Editing a minibinder against LptE

The target is the bacterial LPS-assembly lipoprotein LptE.

Target sequence: MERRALALALLLSACGYRFSVGEAVLPEGIEAAYVPVFENRSGEPEAGAIFAEALAHALARSGRAAGPSAPARIEGEVVSLIASPVATQSDGRGVGVYRLRARIRLRLVRDGALLCSREMEEGEDYLPSRTLLELDASRRQAVRRLASRMMDRAVGVLATGCRPPSQPPLARAG

Starting binder sequence: SRFSLEEVAQFIADLSKQFGIPPEELARILRGTEGDPEALRRRREIGANLTPEQREMYEKMTIDDVFDFLDELERRLQ

The two are predicted to dock like this:
Amino acid sequence: MERRALALALLLSACGYRFSVGEAVLPEGIEAAYVPVFENRSGEPEAGAIFAEALAHALARSGRAAGPSAPARIEGEVVSLIASPVATQSDGRGVGVYRLRARIRLRLVRDGALLCSREMEEGEDYLPSRTLLELDASRRQAVRRLASRMMDRAVGVLATGCRPPSQPPLARAG
Amino acid sequence: SRFSLEEVAQFIADLSKQFGIPPEELARILRGTEGDPEALRRRREIGANLTPEQREMYEKMTIDDVFDFLDELERRLQ
Repeated sequence: MERRALALALLLSACGYRFSVGEAVLPEGIEAAYVPVFENRSGEPEAGAIFAEALAHALARSGRAAGPSAPARIEGEVVSLIASPVATQSDGRGVGVYRLRARIRLRLVRDGALLCSREMEEGEDYLPSRTLLELDASRRQAVRRLASRMMDRAVGVLATGCRPPSQPPLARAG
Repeated sequence: SRFSLEEVAQFIADLSKQFGIPPEELARILRGTEGDPEALRRRREIGANLTPEQREMYEKMTIDDVFDFLDELERRLQ
């Protein structure tokens, strides 16, 4: 009786640990954060809003979204966002594949104090549409896909990079 | 193509006058040549300031139409 109950409890614990592995939490005990529109230093006109929306959506999916009055916020910046040709069309007429690369800075702020700053850089290949209007639309959709993928990882990036060492003890203890 | 070379040339000429961009440079901007931030800014400005007639053409005109214009321009410069 008792040994069977203990074995079952261990199995449940093992399942629970694997199920929980990889879930990132914001550092410093922060449970939720507000995401203002990102500063936008790129040539893509809506990139600041697109990245902020993607981050807010990622936070909301894990219950970490908060309103503008929250003490914690994640301030983002689109440092660069550049689409480069990486293949030509088979007929030699135009680009067959673009590589979109984004460099993003994230700042975790609580009560006006900067807790940490991290950068992310990722790319997304896309096939441009062939009409003039749809060419722009295909780029915008690639920006949205890239932003979604990057911002899905943003909490983990902040958790890893903003987690203090288990204590820089002398500086804090002083 | 839905547009003759003459129609494409007229569209580019009209936009060239409107935005103060030489026709060859405008054509390269329209065909979407790269992630050049200045060219992207110019595409955005053009797209925001089209007349309804220009917008209808912009929506249907292809990169190949613009390449045909550029090829003809290059041929005439020889």

Nothing here is measured in a lab: every structure and every effect is a computational prediction.

The first candidate makes edits R44I and E59F in the starting binder, our baseline. R44, in helix 3, hydrogen-bonds to the backbone of target G43 and rests on target P45; E59, in helix 4, lies against target L133. Under these edits, predicted affinity moves sharply downward. The model finds no reliable placement for the binder. Isoleucine cannot make a side-chain hydrogen bond, which may matter, but either edit could be responsible.

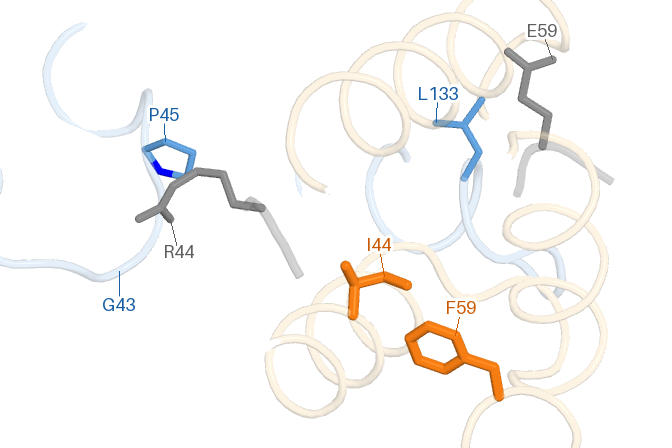
R44I and E59F, overlaid on the earlier pose near target G43, P45 and L133, with old side chains gray, new ones orange and target residues blue. In every panel, a dashed line is a polar contact in that particular model; the text goes by what most predictions agree on, which may be fewer bonds.

Next come L40G and Y58W. L40, in helix 3, leans on target R139. Y58, in helix 4, covers target L132 and L133, shares a backbone hydrogen bond with L133 and hydrogen-bonds to target D136. Here is the call: predicted binding is down. G40 makes no lasting contact, and W58 keeps the leucine contacts but drops the D136 bond. Both losses plausibly contribute.

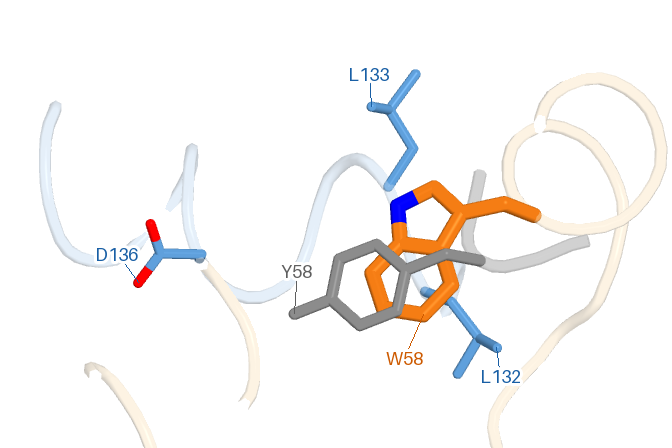
Y58W beside target L132, L133 and D136.

Y58K changes that same tyrosine alone. Summary of the prediction: a large setback. No dependable complex emerges. Lysine could in principle pair with target D136, but its flexible, charged chain is probably a poor cover for two leucines.

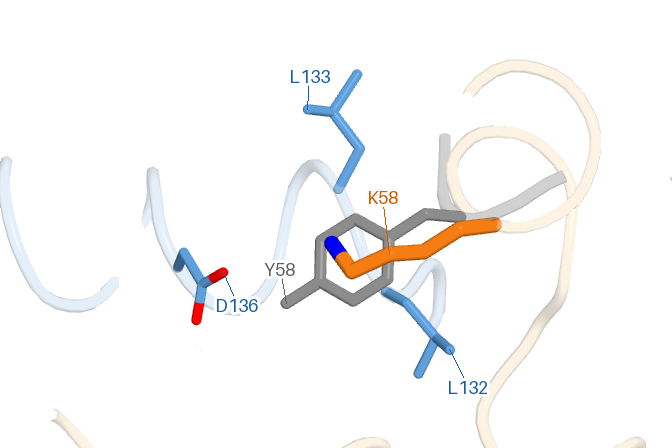
Y58K with target L132, L133 and D136.

D64L replaces a helix 5 aspartate that forms salt bridges with target R93 and R130 and sits near the like-charged target D91. Carrying D64L, the binder is expected to attach much less firmly. Its position on the target becomes uncertain. A sizeable hydrophobic group may be hard to accommodate among these charges.

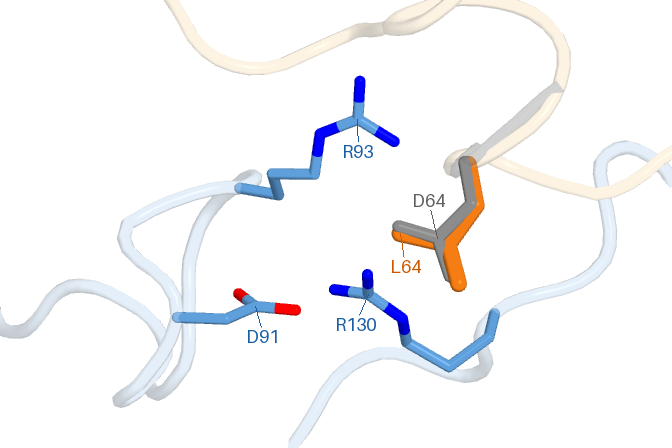
D64L overlaid on the earlier pose, near target D91, R93 and R130.

D68E lengthens another helix 5 acid, one that pairs with target R93. I'd call it a predicted loser for binding. The salt bridge survives, but binder D64 loses its own bridge to R93, Y58 loses its bond to target D136, and the loop contacts at target Y98 rearrange. The extra length may shift how the binder sits.

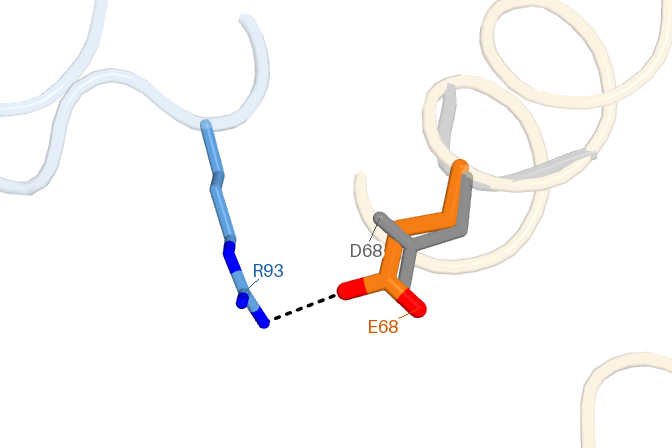
D68E and target R93, with the old binder overlaid on the new pose.

R43K edits a helix 3 arginine that hydrogen-bonds to the backbone of target L132 and forms a salt bridge with target D136, close to the positive target R139. Under R43K, computed affinity falls steeply. The model cannot settle on a binding arrangement. Charge alone seems insufficient: arginine's broad guanidinium group can serve both partners at once, which is harder for lysine's single amine.

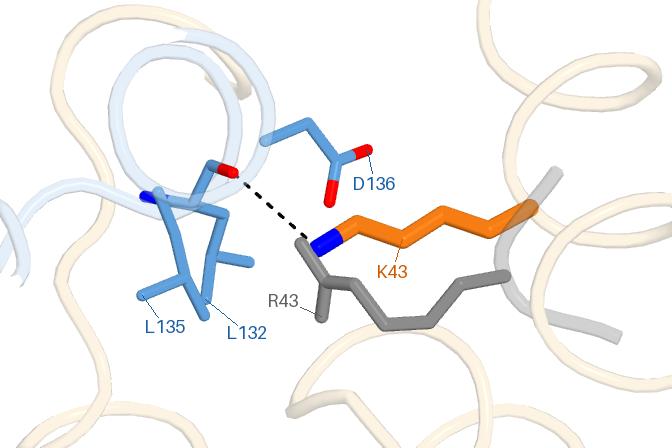
R43K near target L132, L135 and D136.

The next candidate pairs G32Y with R44N. G32, in a loop, offers only a backbone hydrogen bond to target Y98, while R44 touches target G43 and P45. The call here: predicted binding is far up. Y32 keeps the backbone bond and adds packing against Y98. N44 retains arginine's contacts and adds hydrogen bonds to target E44, R139 and R140, while binder P37 meets target I82. A neutral amide both donates and accepts hydrogen bonds, which likely suits this mixed-charge patch, though the credit cannot be divided between the edits. Both carry forward as the new baseline.

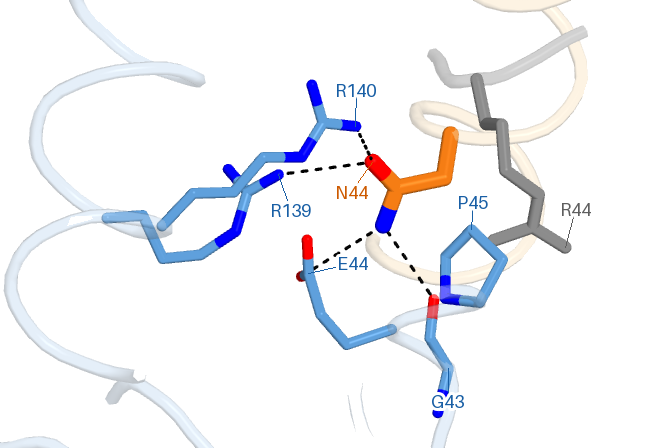
R44N among target G43, E44, P45, R139 and R140.

K60N and T62E alter the end of helix 4 and the following loop. K60 grazes target T131, and T62 only brushes target R130, T131 and L132. In summary, the predicted change is neutral. N60 stays peripheral and E62 lies against R130, while binder D64 loses its R130 salt bridge and V66 its L132 contact. Gains and losses may cancel, and the baseline stays.

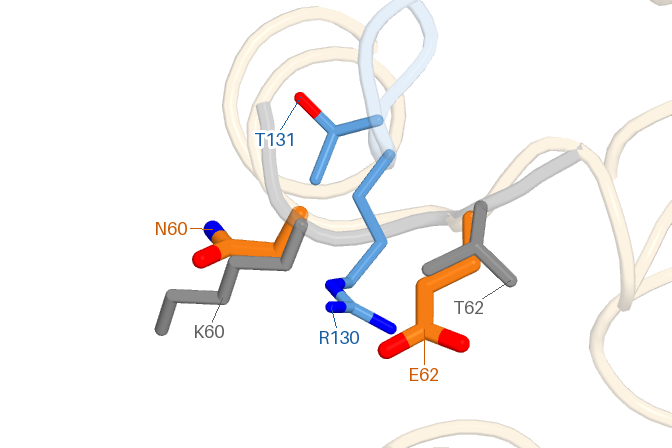
T62E and K60N beside target R130 and T131.

Next are M61Y and F67N. Loop residue M61 packs against target L132 and shares a backbone hydrogen bond with it. F67, in helix 5, covers target R93 and G94 and bonds to R93 through its backbone. Carrying both edits, the binder is predicted to attach less firmly. Each position still makes a hydrogen bond but loses its packing, suggesting that nonpolar fit matters at one or both.

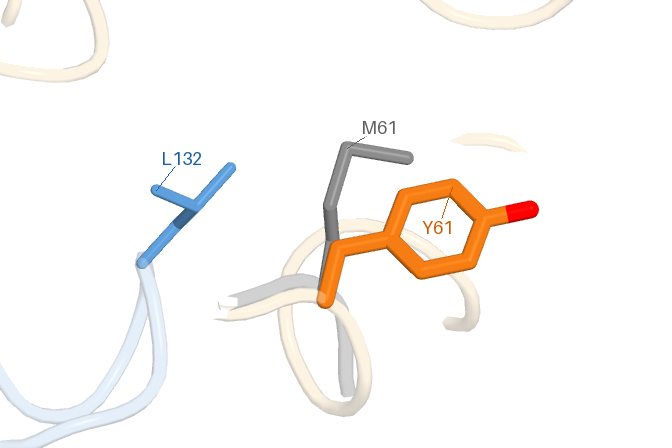
M61Y beside target L132.

N44Q adds one methylene to the asparagine that bonds to target G43, E44, R139 and R140. I'd call this a loss for modelled binding. Q44 still rests on target P45, but all those hydrogen bonds disappear. Since the amide is unchanged, its reach is the likely problem.

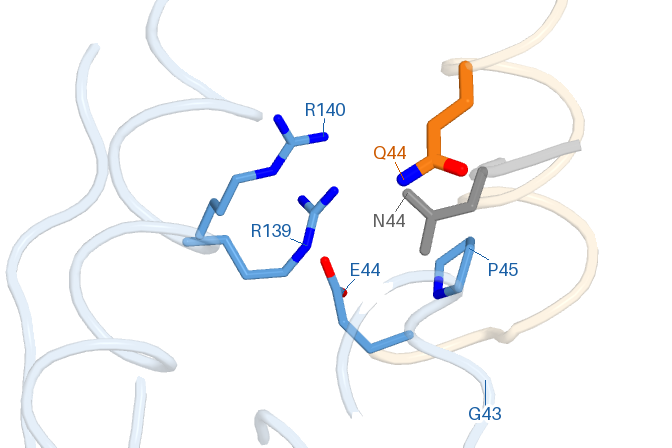
N44Q among target G43, E44, P45, R139 and R140.

Y32I swaps out the loop tyrosine lying against target Y98. Under Y32I, predicted affinity moves downward. I32 keeps the backbone bond and packing with Y98 and even reaches target L135, though binder T33 leaves target V95. The contacts do not clearly explain the drop; a flat ring may simply fit better than a branched chain.

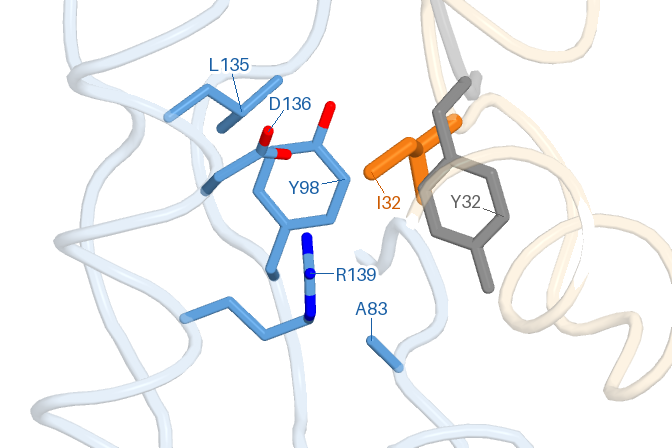
Y32I near target A83, Y98, L135, D136 and R139.

L30V and D64Y come together. L30, in helix 2, only skims target L132 and L135; D64 now pairs with target R130, still near D91. Here is the call: computed binding is far down. No convincing placement is found. As with D64L, bulk at position 64 is a plausible cause, although L30V may share the blame.

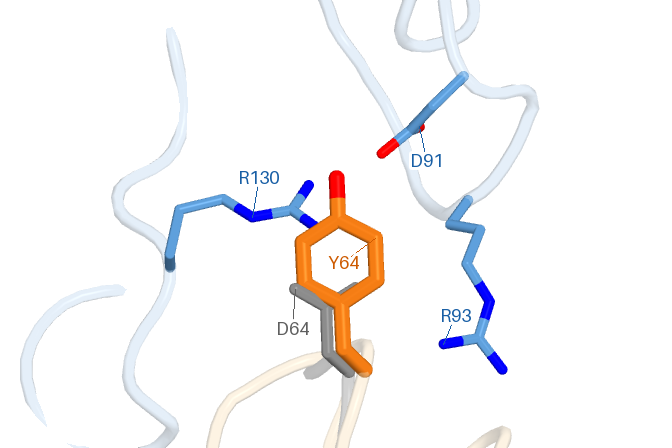
D64Y overlaid on the earlier pose, near target D91, R93 and R130.

E34Y and D64A edit a loop glutamate that grazes target P85 and the same aspartate beside target R130. Summary for the pair: no clear predicted change. Y34 only brushes target A83 and P85, and A64 has slight contact with target R93. The salt bridge at 64 therefore looks dispensable here, perhaps because repulsion from target D91 goes with it. Neither edit is kept.

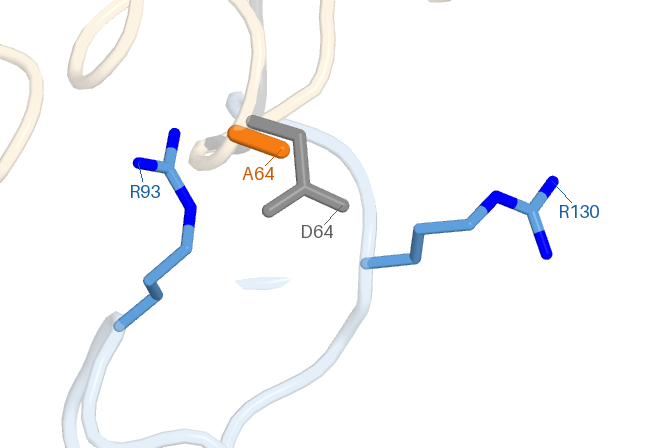
D64A near target R93 and R130.

D71E lengthens a helix 5 aspartate paired with target R93. Carrying D71E, the binder is expected to attach about as firmly. The salt bridge persists and nothing else changes, so this position appears to tolerate either acid. The baseline keeps D71.

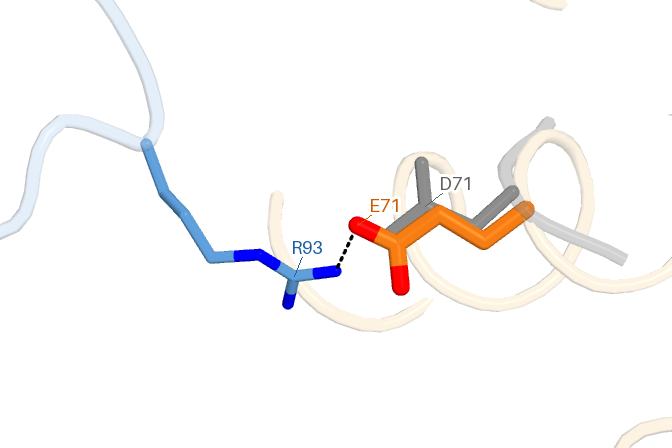
D71E beside target R93.

L40T replaces the helix 3 leucine resting on target R139. I'd call L40T a predicted winner for binding. T40 keeps that contact and adds target G43 and E44. Binder Y32 now also reaches target L135 and R139, and binder E34 settles on target P85, although a few other contacts lapse. A compact side chain probably lets the surfaces nest more closely while still supplying the packing that glycine lacks. L40T joins the baseline.

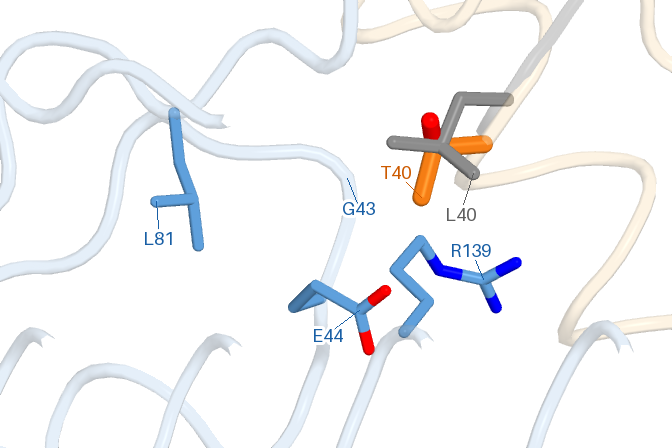
L40T near target G43, E44, L81 and R139.

Y32F and R43Q follow. Y32 lies against target Y98, L135 and R139, while R43 links the backbone of target L132 to target D136. Under these edits, modelled affinity drops a long way. F32 holds on to Y98 alone, Q43 merely grazes D136 and R139, and binder T40 loses target E44 and R139. Given R43K, losing arginine is the likelier cause, but the missing tyrosine hydroxyl may also count.

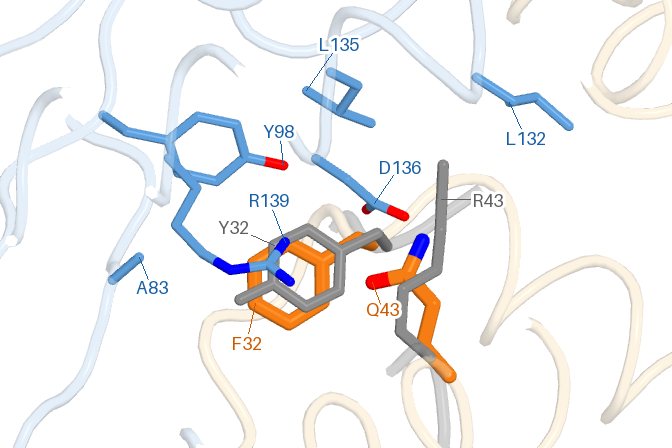
Y32F and R43Q near target A83, Y98, L132, L135, D136 and R139.

T40N and V66N change the threonine nestled against target G43, E44 and R139 and a helix 5 valine touching target L132. The call for this pair: predicted binding is sharply down. The binder has no reliable docked position. A polar amide likely suits L132 poorly, and asparagine may not match threonine's fit; the two effects cannot be separated.

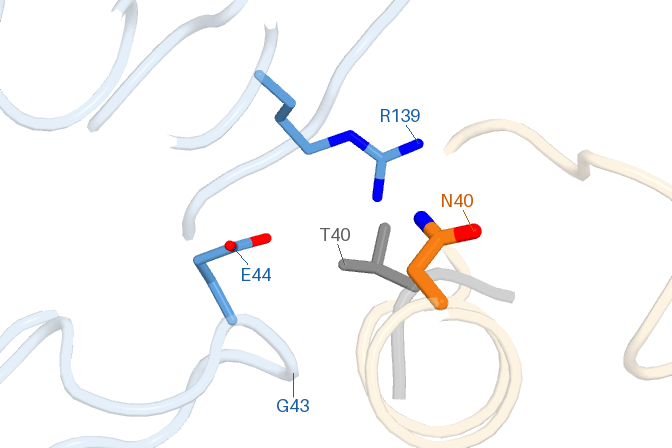
T40N near target G43, E44 and R139.

R43E and Y58R edit two residues that both contact target L132 and D136. Summary of the prediction: a major setback. The model gives no trustworthy complex. Glutamate would put a negative charge beside D136, and arginine at 58, like lysine, removes the ring from target L132 and L133. Either could be enough.

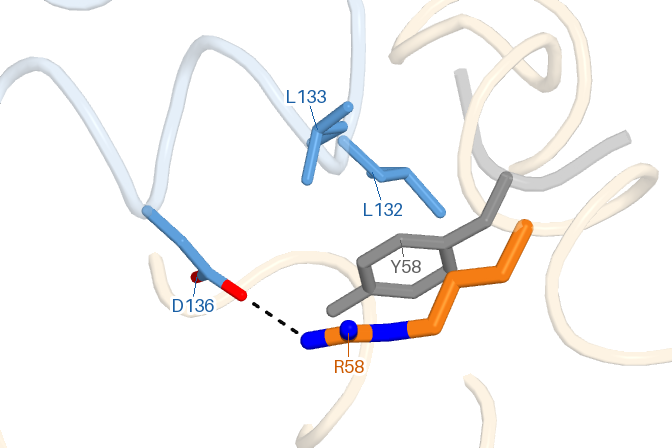
Y58R beside target L132, L133 and D136.

The best design carries G32Y, L40T and R44N. It is predicted to bind far better than the start, with a confidently modelled interface.

Final binder sequence: SRFSLEEVAQFIADLSKQFGIPPEELARILRYTEGDPEATRRRNEIGANLTPEQREMYEKMTIDDVFDFLDELERRLQ

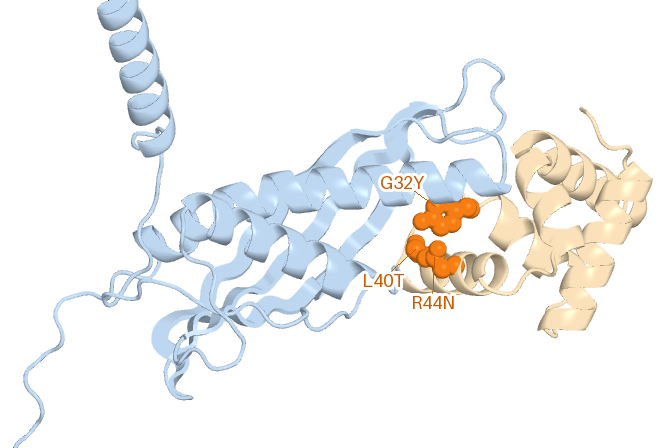
The final complex, with the target pale blue, the binder pale orange and side chains that differ from the start as orange spheres.

The predictions favor a binder built around target L132, L133 and D136. Arginine at binder position 43 and tyrosine at 58 do this best, combining packing with polar bonds to D136. Nonpolar M61 and V66 surround L132, and F67 covers target R93 and G94, though these are only edited in pairs. Toward target G43, E44, R139 and R140, the preference is for short side chains: threonine at 40 for fit and asparagine at 44 for hydrogen bonds. Tyrosine is favored at 32, spanning target Y98, L135 and R139.

Acids on helix 5 complement target R93, with aspartate preferred at 68 and either acid acceptable at 71. Binder positions 34, 60 and 62 appear more forgiving. The predictions argue against bulky hydrophobic residues at 64, positive residues at 58, and assuming that a similar side chain will do: R43K, N44Q and D68E all preserve the general chemistry, yet each weakens predicted binding.